The target is the rRNA maturation RNase YbeY from the Parcubacteria group.

Target sequence: MKVLVESLDARLDHLKPAVKKTAIKVAGFLKQKNVYLEVCLLPTRLMNKNVLSFPAPKGFPRPDIKGRWLGEIYLNPSYIKENGENLVFMLIHGFLHLLGYMHDKKSDRIKMQNKEKELLQFLRIKL

Starting nanobody, numbered sequentially along the chain: QVQLVESGGGLVQPGRSLRLSCAASGYGFDINLWAWYRQAPGKQRELVASIFADDNIYYADSVKGRFTISRDNGKNTVYLQMNSLKPEDTAVYYCNVRARNYWGQGTQVTVSS

Structure prediction before any mutation:
């Protein structure tokens, strides 16, 4: 598992080690081997949302990447905090989207919520 | 290996329009976050506009209603249409792409009588 964590605001740099460590634990719990993930921490002015995730584009080889590129997760820690939300939960939510979890239908939403709950329990995070 | 080239700047009178372009080369894949920044002499670089791949758009208050960001993923290009230009818009304009902190060389926009 390789995770690149970037920050586009120096005030968010202090969050990078914890985000990286958490992403590695999440991948391990989900039995994801030989994967590459990119995470970007953004200020509200660049993204007025808590999280967005983008699966790796098909048909674009990345010879610089060893293993399977999952895609990108964009997190806004200030927005998350201001809205009473949890940064780790939003990372889990974005990660599950990259793995194809959905919440369009009720059955899909229940599956995703159950997996999120399992991961929060594994990480010992109370919401 | 990513190169960003801004173009479309120039010297114009107040009230006129310019269209900036930024092309990404060295990558052959989708860019999920485009941004335009500007820096006036002696000032900090400031965010002007951004667009995500799902068309979430942000504008700074100073440009809202006058500037429009758009993109063409087939050409790996982002645009900034700048209407009703004011002297306060005078700056070097930079494009930027996503988490890898890639920056262009900049293009000068000067709005002067």
């Amino acid at each position: 598992m390789k995770v690149l964590v970037e920050s586009l605001d120096a005030r968010l740099d202090h969050l990078k080690p914890a985000v990286k460590k958490t992403a590695i634990k999440v991948a391990g719990f989900l039995k994801q081997k030989n994967v590459y993930l990119e995470v970007c921490l953004l200020p509200t002015r660049l993204m007025n949302k808590n999280v967005l995730s983008f699966p790796a584009p098909k048909g674009f080889p990345r010879p610089d990447i060893k293993g399977r590129w999952l895609g990108e997760i964009y997190l806004n820690p200030s927005y998350i905090k201001e809205n009473g939300e949890n940064l780790v939960f939003m990372l889990i939510h974005g990660f599950l989207h990259l793995l194809g979890y959905m919440h369009d239908k009720k059955s899909d939403r229940i599956k995703m919520q159950n997996k999120e709950k399992e991961l929060l329990q594994f990480l010992r995070i109370k919401l | 290996q990513v190169q960003l080239v801004e173009s479309g700047g120039g010297l114009v009178q107040p009230g006129r329009s310019l269209r900036l372009s930024c092309a990404a080369s060295g990558y052959g894949f989708d860019i999920n976050l485009w941004a335009w920044y500007r820096q006036a002499p002696g000032k900090q670089r400031e965010l002007v506009a951004s667009i995500f791949a799902d068309d979430n758009i942000y504008y700074a208050d100073s440009v809202k209603g006058r500037f429009t960001i758009s993109r063409d993923n087939g050409k790996n290009t982002v645009y900034l249409q700048m209407n009703s230009l004011k002297p306060e818009d005078t700056a070097v304009y930079y494009c930027n792409v996503r988490a890898r902190n890639y920056w262009g060389q900049g293009t000068q926009v000067t709005v002067s009588s």

Every structure and binding outcome here comes from computation, not experiment.

## Step 1: F52L + R100L

Leucine replaces the binder's F52 in CDR2 and R100 in CDR3. Neither has known contacts, because the starting design cannot be placed reliably on the target.

Predicted affinity increases, and this variant becomes the template. Binder L52 packs against the target's M47, L52 and Y74, while L100 only grazes target L4. Leucine plausibly suits this hydrophobic surface, though either substitution could be responsible.

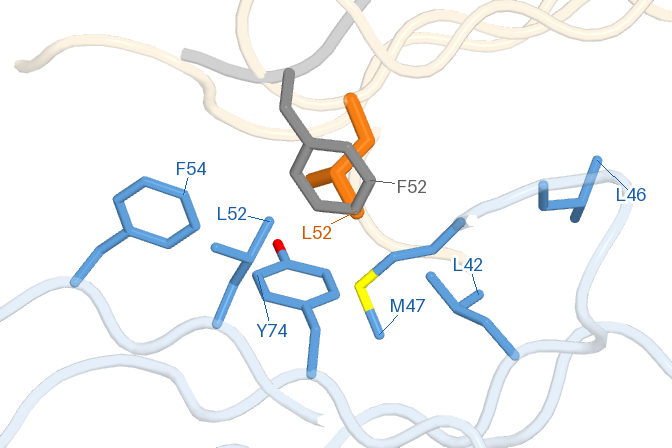
F52L among target M47, L52, F54 and Y74, with the old side chain gray, the new one orange and target residues blue. Throughout, dashed lines are the polar contacts of just the one model drawn; a bond that most other predictions lack is treated as absent in the text.

## Step 2: L33F + N101R

Binder L33, in CDR1, rests on target Y74. N101, in CDR3, has no consistent partner.

The result is a large predicted gain, and both substitutions enter the template. F33 reaches target L8 as well as Y74. R101 forms salt bridges with target E38 and D64 and a hydrogen bond to Y36, despite the nearby positive charge of R62. Binder R98, A99 and L100 also gain packing on target W69, C40 and L8, respectively. Broader hydrophobic coverage and charge pairing probably both contribute.

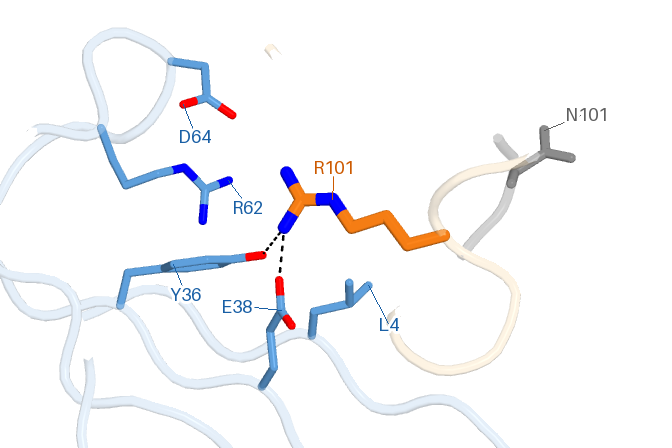
N101R with target Y36, E38, R62 and D64.

## Step 3: F29G + A99G

In CDR1, binder F29 makes no lasting contact, whereas A99 in CDR3 sits against target L8 and C40.

Predicted affinity is lower, so the template stands. G29 remains unengaged, and G99 merely brushes target E6. Losing alanine's methyl group is the likelier cause, although two new glycines could also loosen the loops.

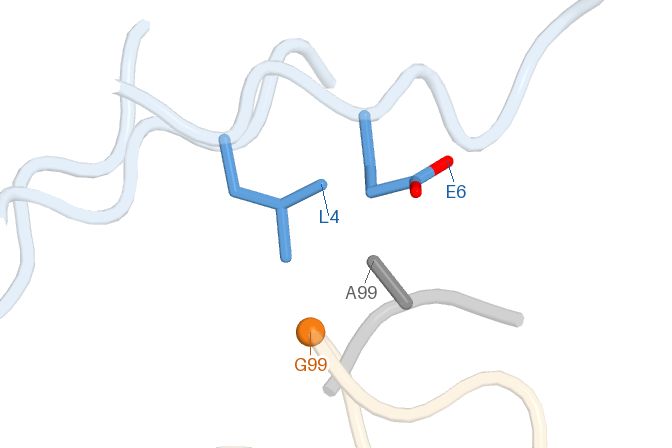
A99G near target L4 and E6, with the old binder overlaid on the new pose.

## Step 4: D55N + R101K

Binder D55, in CDR2, pairs with target K49. R101 holds its salt bridges to target E38 and D64 and its hydrogen bond to Y36.

This variant is expected to be a weaker binder and is dropped. N55 finds no regular partner. K101 packs on target L4 and stays near R62, but loses all three polar partners. Positive charge alone seems insufficient here, perhaps because lysine lacks arginine's reach and spread of hydrogen-bond donors. The lost K49 pairing may add to the cost.

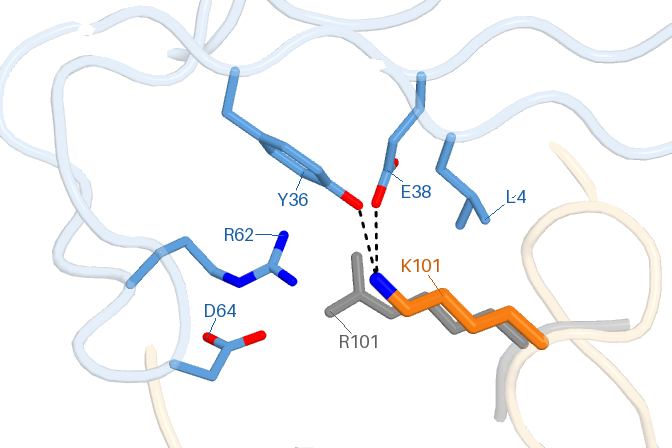
R101K with target L4, Y36, E38, R62 and D64.

## Step 5: F29G + N56S + R98G

Binder F29 still has no regular contact. N56, in CDR2, packs on target M47 and hydrogen-bonds to the N48 backbone. R98, in CDR3, forms salt bridges with target E38 and E72 and leans on W69, close to the like charge of R62.

Predicted affinity is higher, and all three are carried forward. G29, S56 and G98 only skim target P57, L46 and Y74, respectively, but their neighbors rearrange. Binder Y27 now packs on target W69 and hydrogen-bonds to E72, and binder D54 pairs with target K49. Binder L52 loses its hold on target L52 and F54. Removing R98 may make room for Y27 and ease repulsion from R62, though no substitution is tested alone.

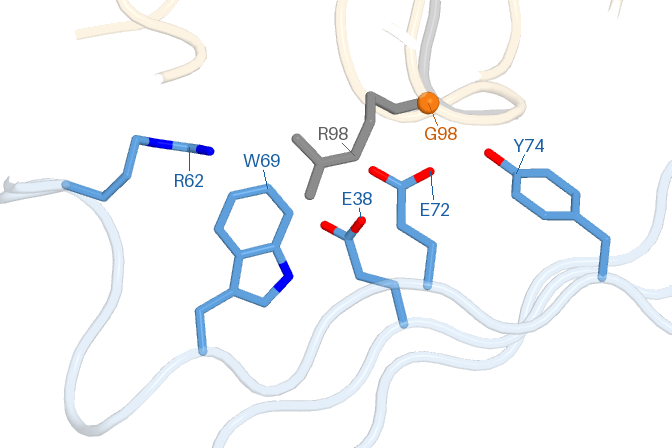
R98G with target E38, R62, W69, E72 and Y74.

## Step 6: G26L + Y27R + A53F

In CDR1, binder G26 lightly touches target F60 and R62. Y27 packs on target W69, hydrogen-bonds to E72 and makes a backbone hydrogen bond to R62. A53, in CDR2, sits against target F54.

A large predicted loss follows, with no reliable pose, and the template is kept. Arginine at 27 would put positive charge beside target R62, and the two other enlargements may crowd the interface.

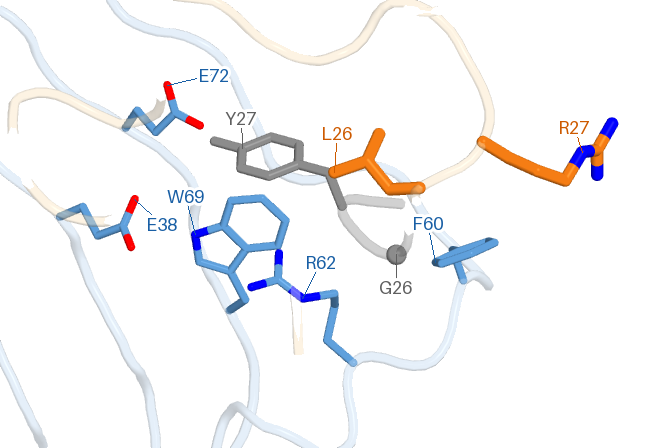
Y27R and G26L overlaid on the template's pose, near target F60, R62, W69 and E72.

## Step 7: N32S + Y58F

Binder N32, in CDR1, packs on target F54 and hydrogen-bonds to E72. Y58, in CDR2, lies against the target's helical residues R45 and L46.

Predicted affinity decreases sharply, and neither is retained. S32 keeps both partners and adds packing and a hydrogen bond with target Y74, while F58 preserves the helix contacts. Those contacts do not explain the drop. Binder Y27, however, loses target W69 and E72, which suggests that CDR1 has shifted.

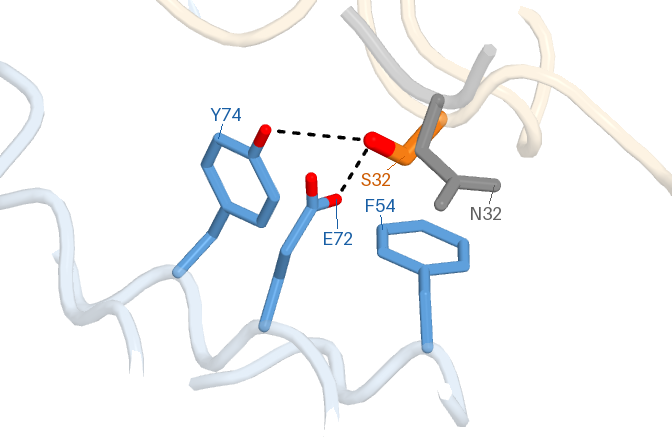
N32S with target F54, E72 and Y74.

## Step 8: G28V + S56Y

Binder G28, in CDR1, skims target P57 and F60. S56 has only a glancing contact with target L46.

The variant is expected to be a much weaker binder, leaving the template unchanged. Y56 packs on target L46, M47 and N48, but V28 only grazes F60. Binder Y27 gives up target W69 and E72 and packs on P61, and binder D54 comes off target L52. Added bulk may displace the loops, costing more than the new packing provides.

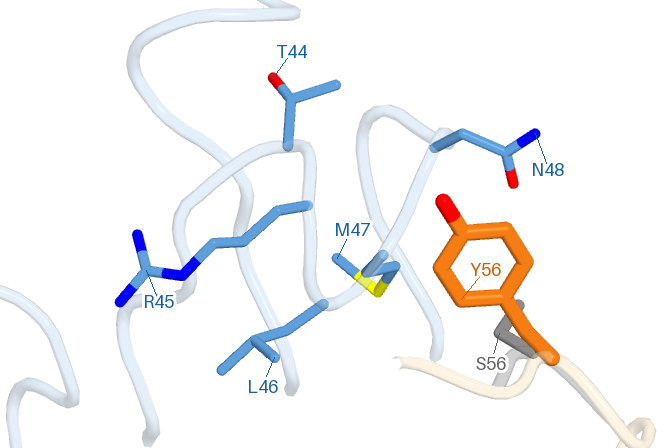
S56Y beside target R45, L46, M47 and N48.

## Step 9: N32V + D54Y

Binder N32 contacts target F54 and E72. D54, in CDR2, forms a salt bridge with target K49 and packs on target L52.

Predicted affinity is far lower, and the pair is set aside. V32 packs on target F54 and Y74 but cannot hydrogen-bond to E72 through its side chain. Y54 has no stable contact. Giving up two polar interactions for a little hydrophobic packing probably accounts for the result.

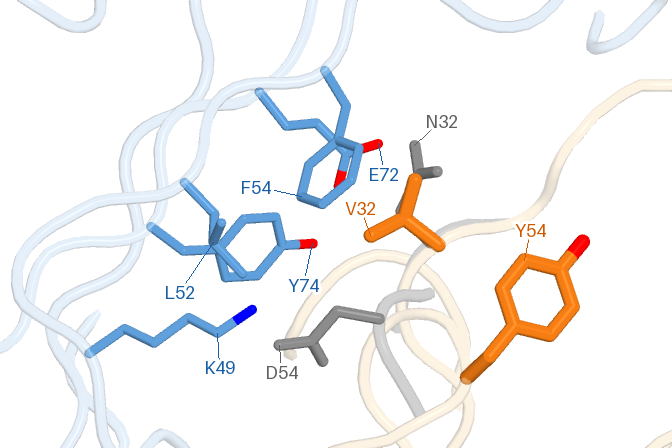
N32V and D54Y with target K49, L52, F54, E72 and Y74.

## Step 10: Y27V + Y58F + A99V

Binder Y27 engages target R62, W69 and E72. Y58 rests on target R45 and L46, and A99 on target C40.

The combination gives a predicted loss and is not kept. V27 contacts only target F60, F58 stays on the helix, and V99 spreads across target L8, C40 and Y74. Binder V2 gains target F60 and P61, and binder G28 makes a backbone-to-backbone hydrogen bond with target G59. These additions may partly offset the missing Y27 interactions. The milder loss also hints that Y58F is not the whole explanation for step 7.

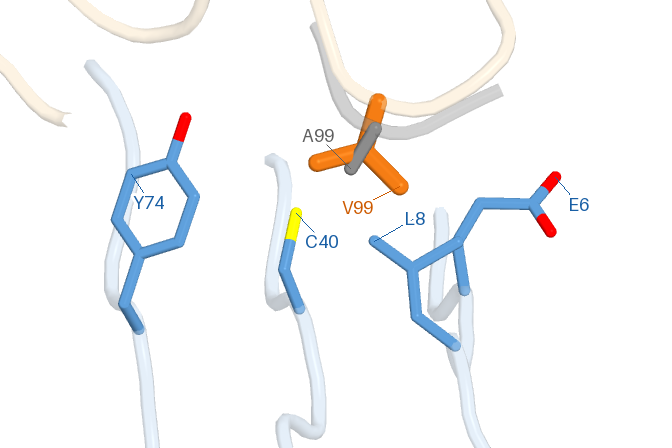
A99V with target E6, L8, C40 and Y74.

## Step 11: Y58R + A99G

Binder Y58 covers target R45 and L46, while A99 supplies a methyl group against target C40.

Predicted affinity decreases steeply and no dependable pose emerges, so the template stays. R58 would face the like charge of target R45, and G99 would remove the methyl contact. Both could contribute, as A99G also accompanies the loss in step 3.

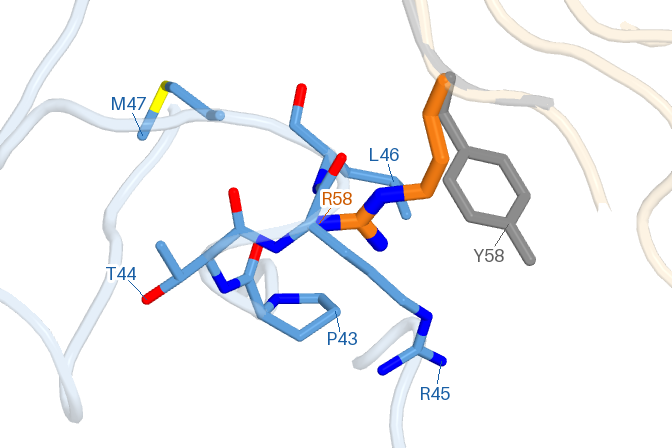
Y58R overlaid on the template's pose, beside target T44, R45, L46 and M47.

## Step 12: G28Y + N32L

Both positions lie in the binder's CDR1. G28 passes close to target P57 and F60, and N32 packs on target F54 while hydrogen-bonding to E72.

This pair brings a large predicted loss and is discarded. The binder cannot be placed with confidence, so any explanation is tentative. Leucine lacks the amide that serves target E72, and tyrosine may not fit the space or backbone shape that glycine allows.

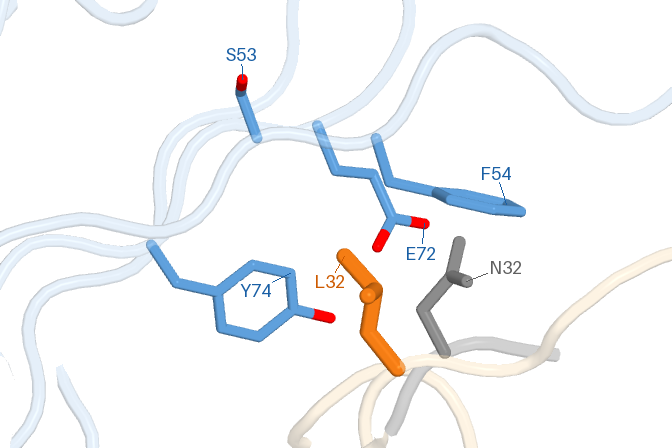
N32L with target S53, F54, E72 and Y74.

## Step 13: D30T + F33L

Binder D30, in CDR1, has no persistent contact. F33 spans target L8, L46 and Y74.

Predicted affinity decreases, and the template holds. T30 is also unengaged, while L33 retains only target Y74. Binder Y27 trades packing on target W69 for R62, and binder N32 picks up target Y74. Leucine probably covers too little of the hydrophobic patch, consistent with step 2.

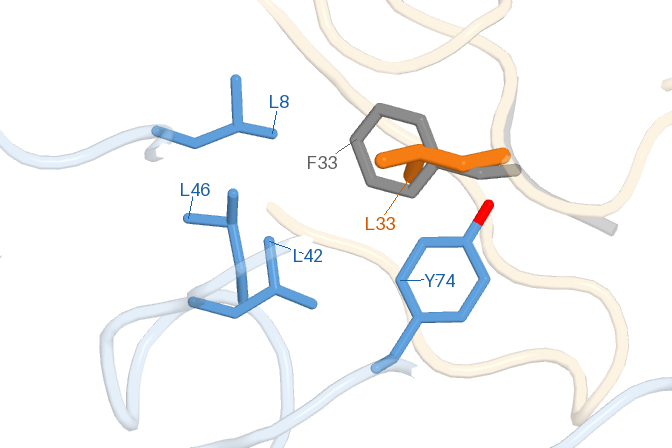
F33L with target L8, L42, L46 and Y74.

## Step 14: F33Y + A53G + D55G

Binder F33 packs on target L8, L46 and Y74, and A53 on target F54. D55 has no regular partner in this template.

Predicted affinity is essentially unchanged, and the template is not replaced. Y33 keeps target L8 and Y74 but not L46, G53 just brushes target F54, and G55 stays unengaged. A six-membered aromatic ring appears sufficient at 33, and the side chains at 53 and 55 seem dispensable, unless opposing effects cancel.

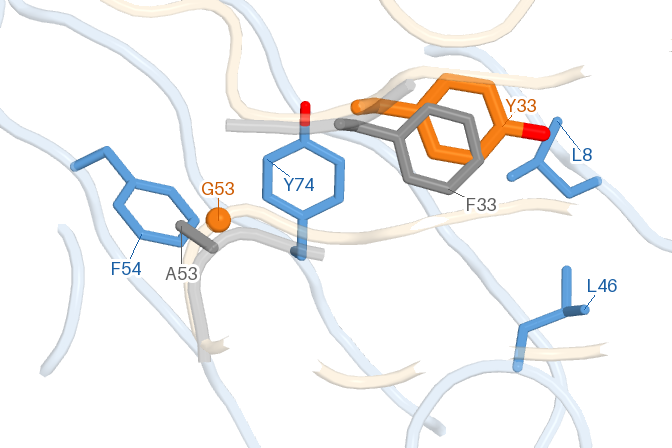
F33Y and A53G with target L8, L46, F54 and Y74.

## Step 15: G28L + L52I + L100E

Binder G28 skims target P57 and F60. Binder L52 packs on target M47 and Y74, and L100 on target L8.

A much weaker binder is expected, and none of the three is adopted. L28 packs on target F60, I52 exchanges target Y74 for F54, and binder Y27 loses its hydrogen bond to target E72. E100 still meets target L8, placing a charge against a nonpolar side chain. That mismatch, the altered branching at 52 and crowding in CDR1 are all plausible causes.

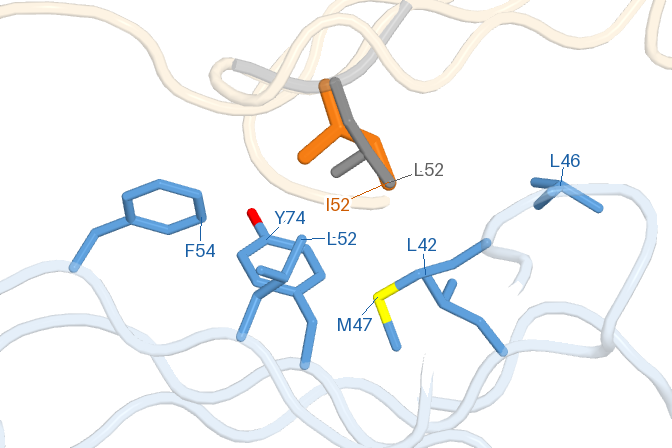
L52I with target M47, L52, F54 and Y74.

## Step 16: Y27L + F33W + L52V

Binder Y27 reaches target R62, W69 and E72. F33 and binder L52 share target Y74, with F33 also on L8 and L46 and binder L52 on M47.

Predicted affinity is much lower, no trustworthy pose is found, and the template remains. Leucine cannot replace Y27's hydroxyl, tryptophan may be too large at 33, and valine may be too short at 52. Their effects cannot be separated.

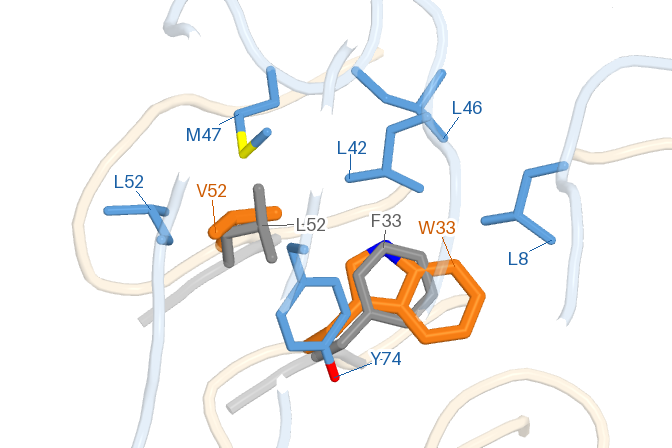
F33W and L52V overlaid on the template's pose, among target L8, L46, M47 and Y74.

## Step 17: L52M + L100F

Binder L52 sits against target M47 and Y74, and binder L100 against target L8.

The outcome is a large predicted loss, so both leucines stay. M52 keeps its partners and adds target L42 and L52, while F100 still packs on target L8. These contacts offer no explanation. Binder Y27 swaps target W69 for F60, so the larger side chains may alter how the binder sits.

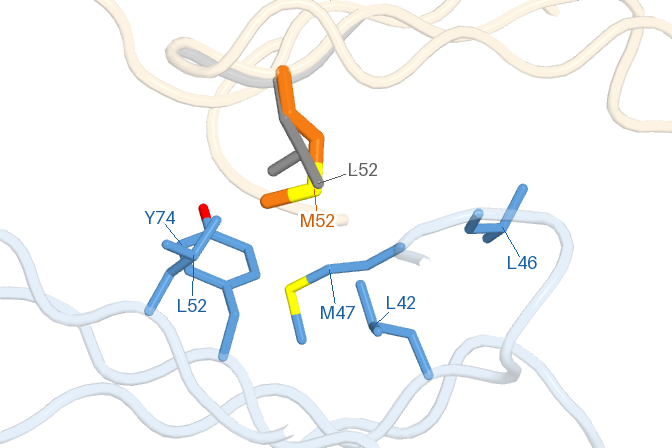
L52M with target L42, M47, L52 and Y74.

## Step 18: F33Q + S50R

Binder F33 covers target L8, L46 and Y74. S50, in CDR2, makes only slight contact with target L46.

Predicted affinity decreases markedly, the pose becomes uncertain, and the variant is dropped. Glutamine removes the aromatic ring, and arginine introduces bulk and charge beside target L46. Both are probably poor matches for this hydrophobic patch.

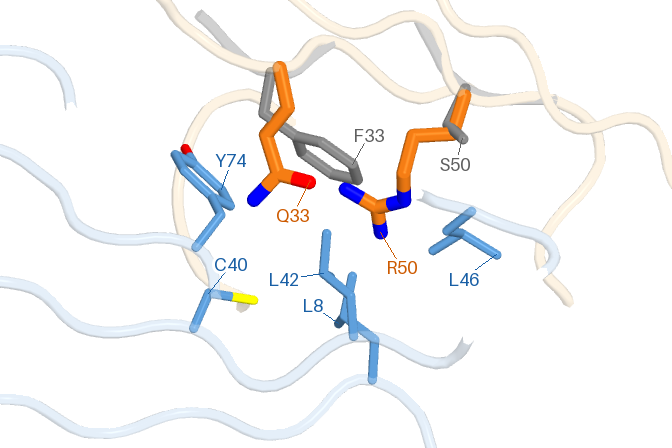
F33Q and S50R overlaid on the template's pose, near target L8, L42, L46 and Y74.

## Step 19: N32H + Y58P

Binder N32 packs on target F54 and hydrogen-bonds to E72, while Y58 lies on target R45 and L46.

This variant is expected to be a far weaker binder and is not adopted. H32 keeps target F54 but loses E72, and P58 still touches both helical residues. Binder L52 gains target L52, and R101 pairs with target D64. The missing hydrogen bond, or backbone strain from proline, may outweigh those additions.

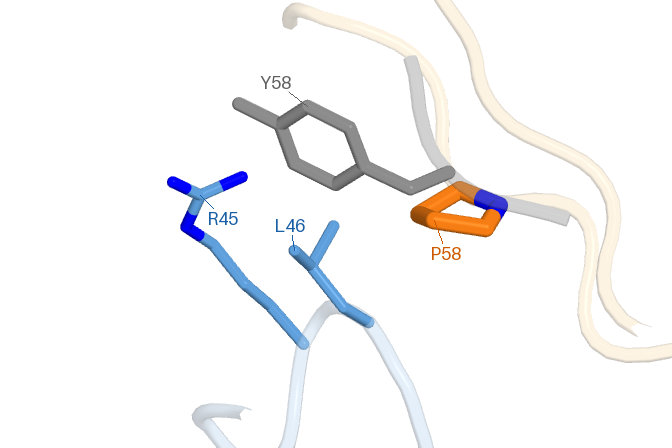
Y58P with target R45 and L46.

## The resulting design

The best design is the template from step 5, carrying F29G + L33F + F52L + N56S + R98G + R100L + N101R. Its predicted affinity is far higher than that of the start, and its interface is modelled with confidence.

Final sequence: QVQLVESGGGLVQPGRSLRLSCAASGYGGDINFWAWYRQAPGKQRELVASILADDSIYYADSVKGRFTISRDNGKNTVYLQMNSLKPEDTAVYYCNVGALRYWGQGTQVTVSS

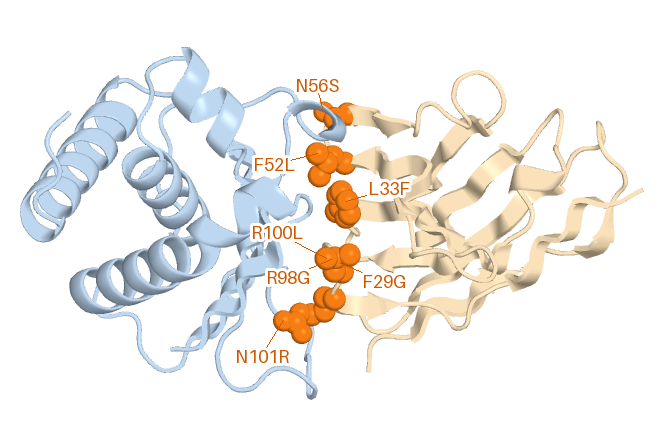
The whole final complex, with the target pale blue, the binder pale orange and side chains that differ from the start as orange spheres.

## What this target wants

The predictions favor hydrophobic coverage of target L8, C40, L46, M47 and Y74. On the binder, that means phenylalanine or tyrosine at 33, leucine at 52 and 100, and a small nonpolar side chain at 99. Binder Y58 lies on target R45 and L46, with framework L47 also on L46.

The favored polar contacts are specific. Binder R101 pairs with target E38, hydrogen-bonds to Y36 and packs on L4, while Y102 hydrogen-bonds to target R62. Binder Y27 and N32 both hydrogen-bond to target E72 and pack on W69 and F54, respectively. Binder D54 supplies a negative charge for target K49.

Small residues are favored at binder positions 26, 28, 53, 56 and 98. The predictions argue against lysine at 101, glycine at 99, any tested replacement of Y27 or N32, added positive charge near target R45, and charged or strongly polar side chains on the hydrophobic patch. Extra packing is a poor guide when it pulls Y27 away from target W69 or E72. Because every step combines substitutions, each of these preferences remains an inference.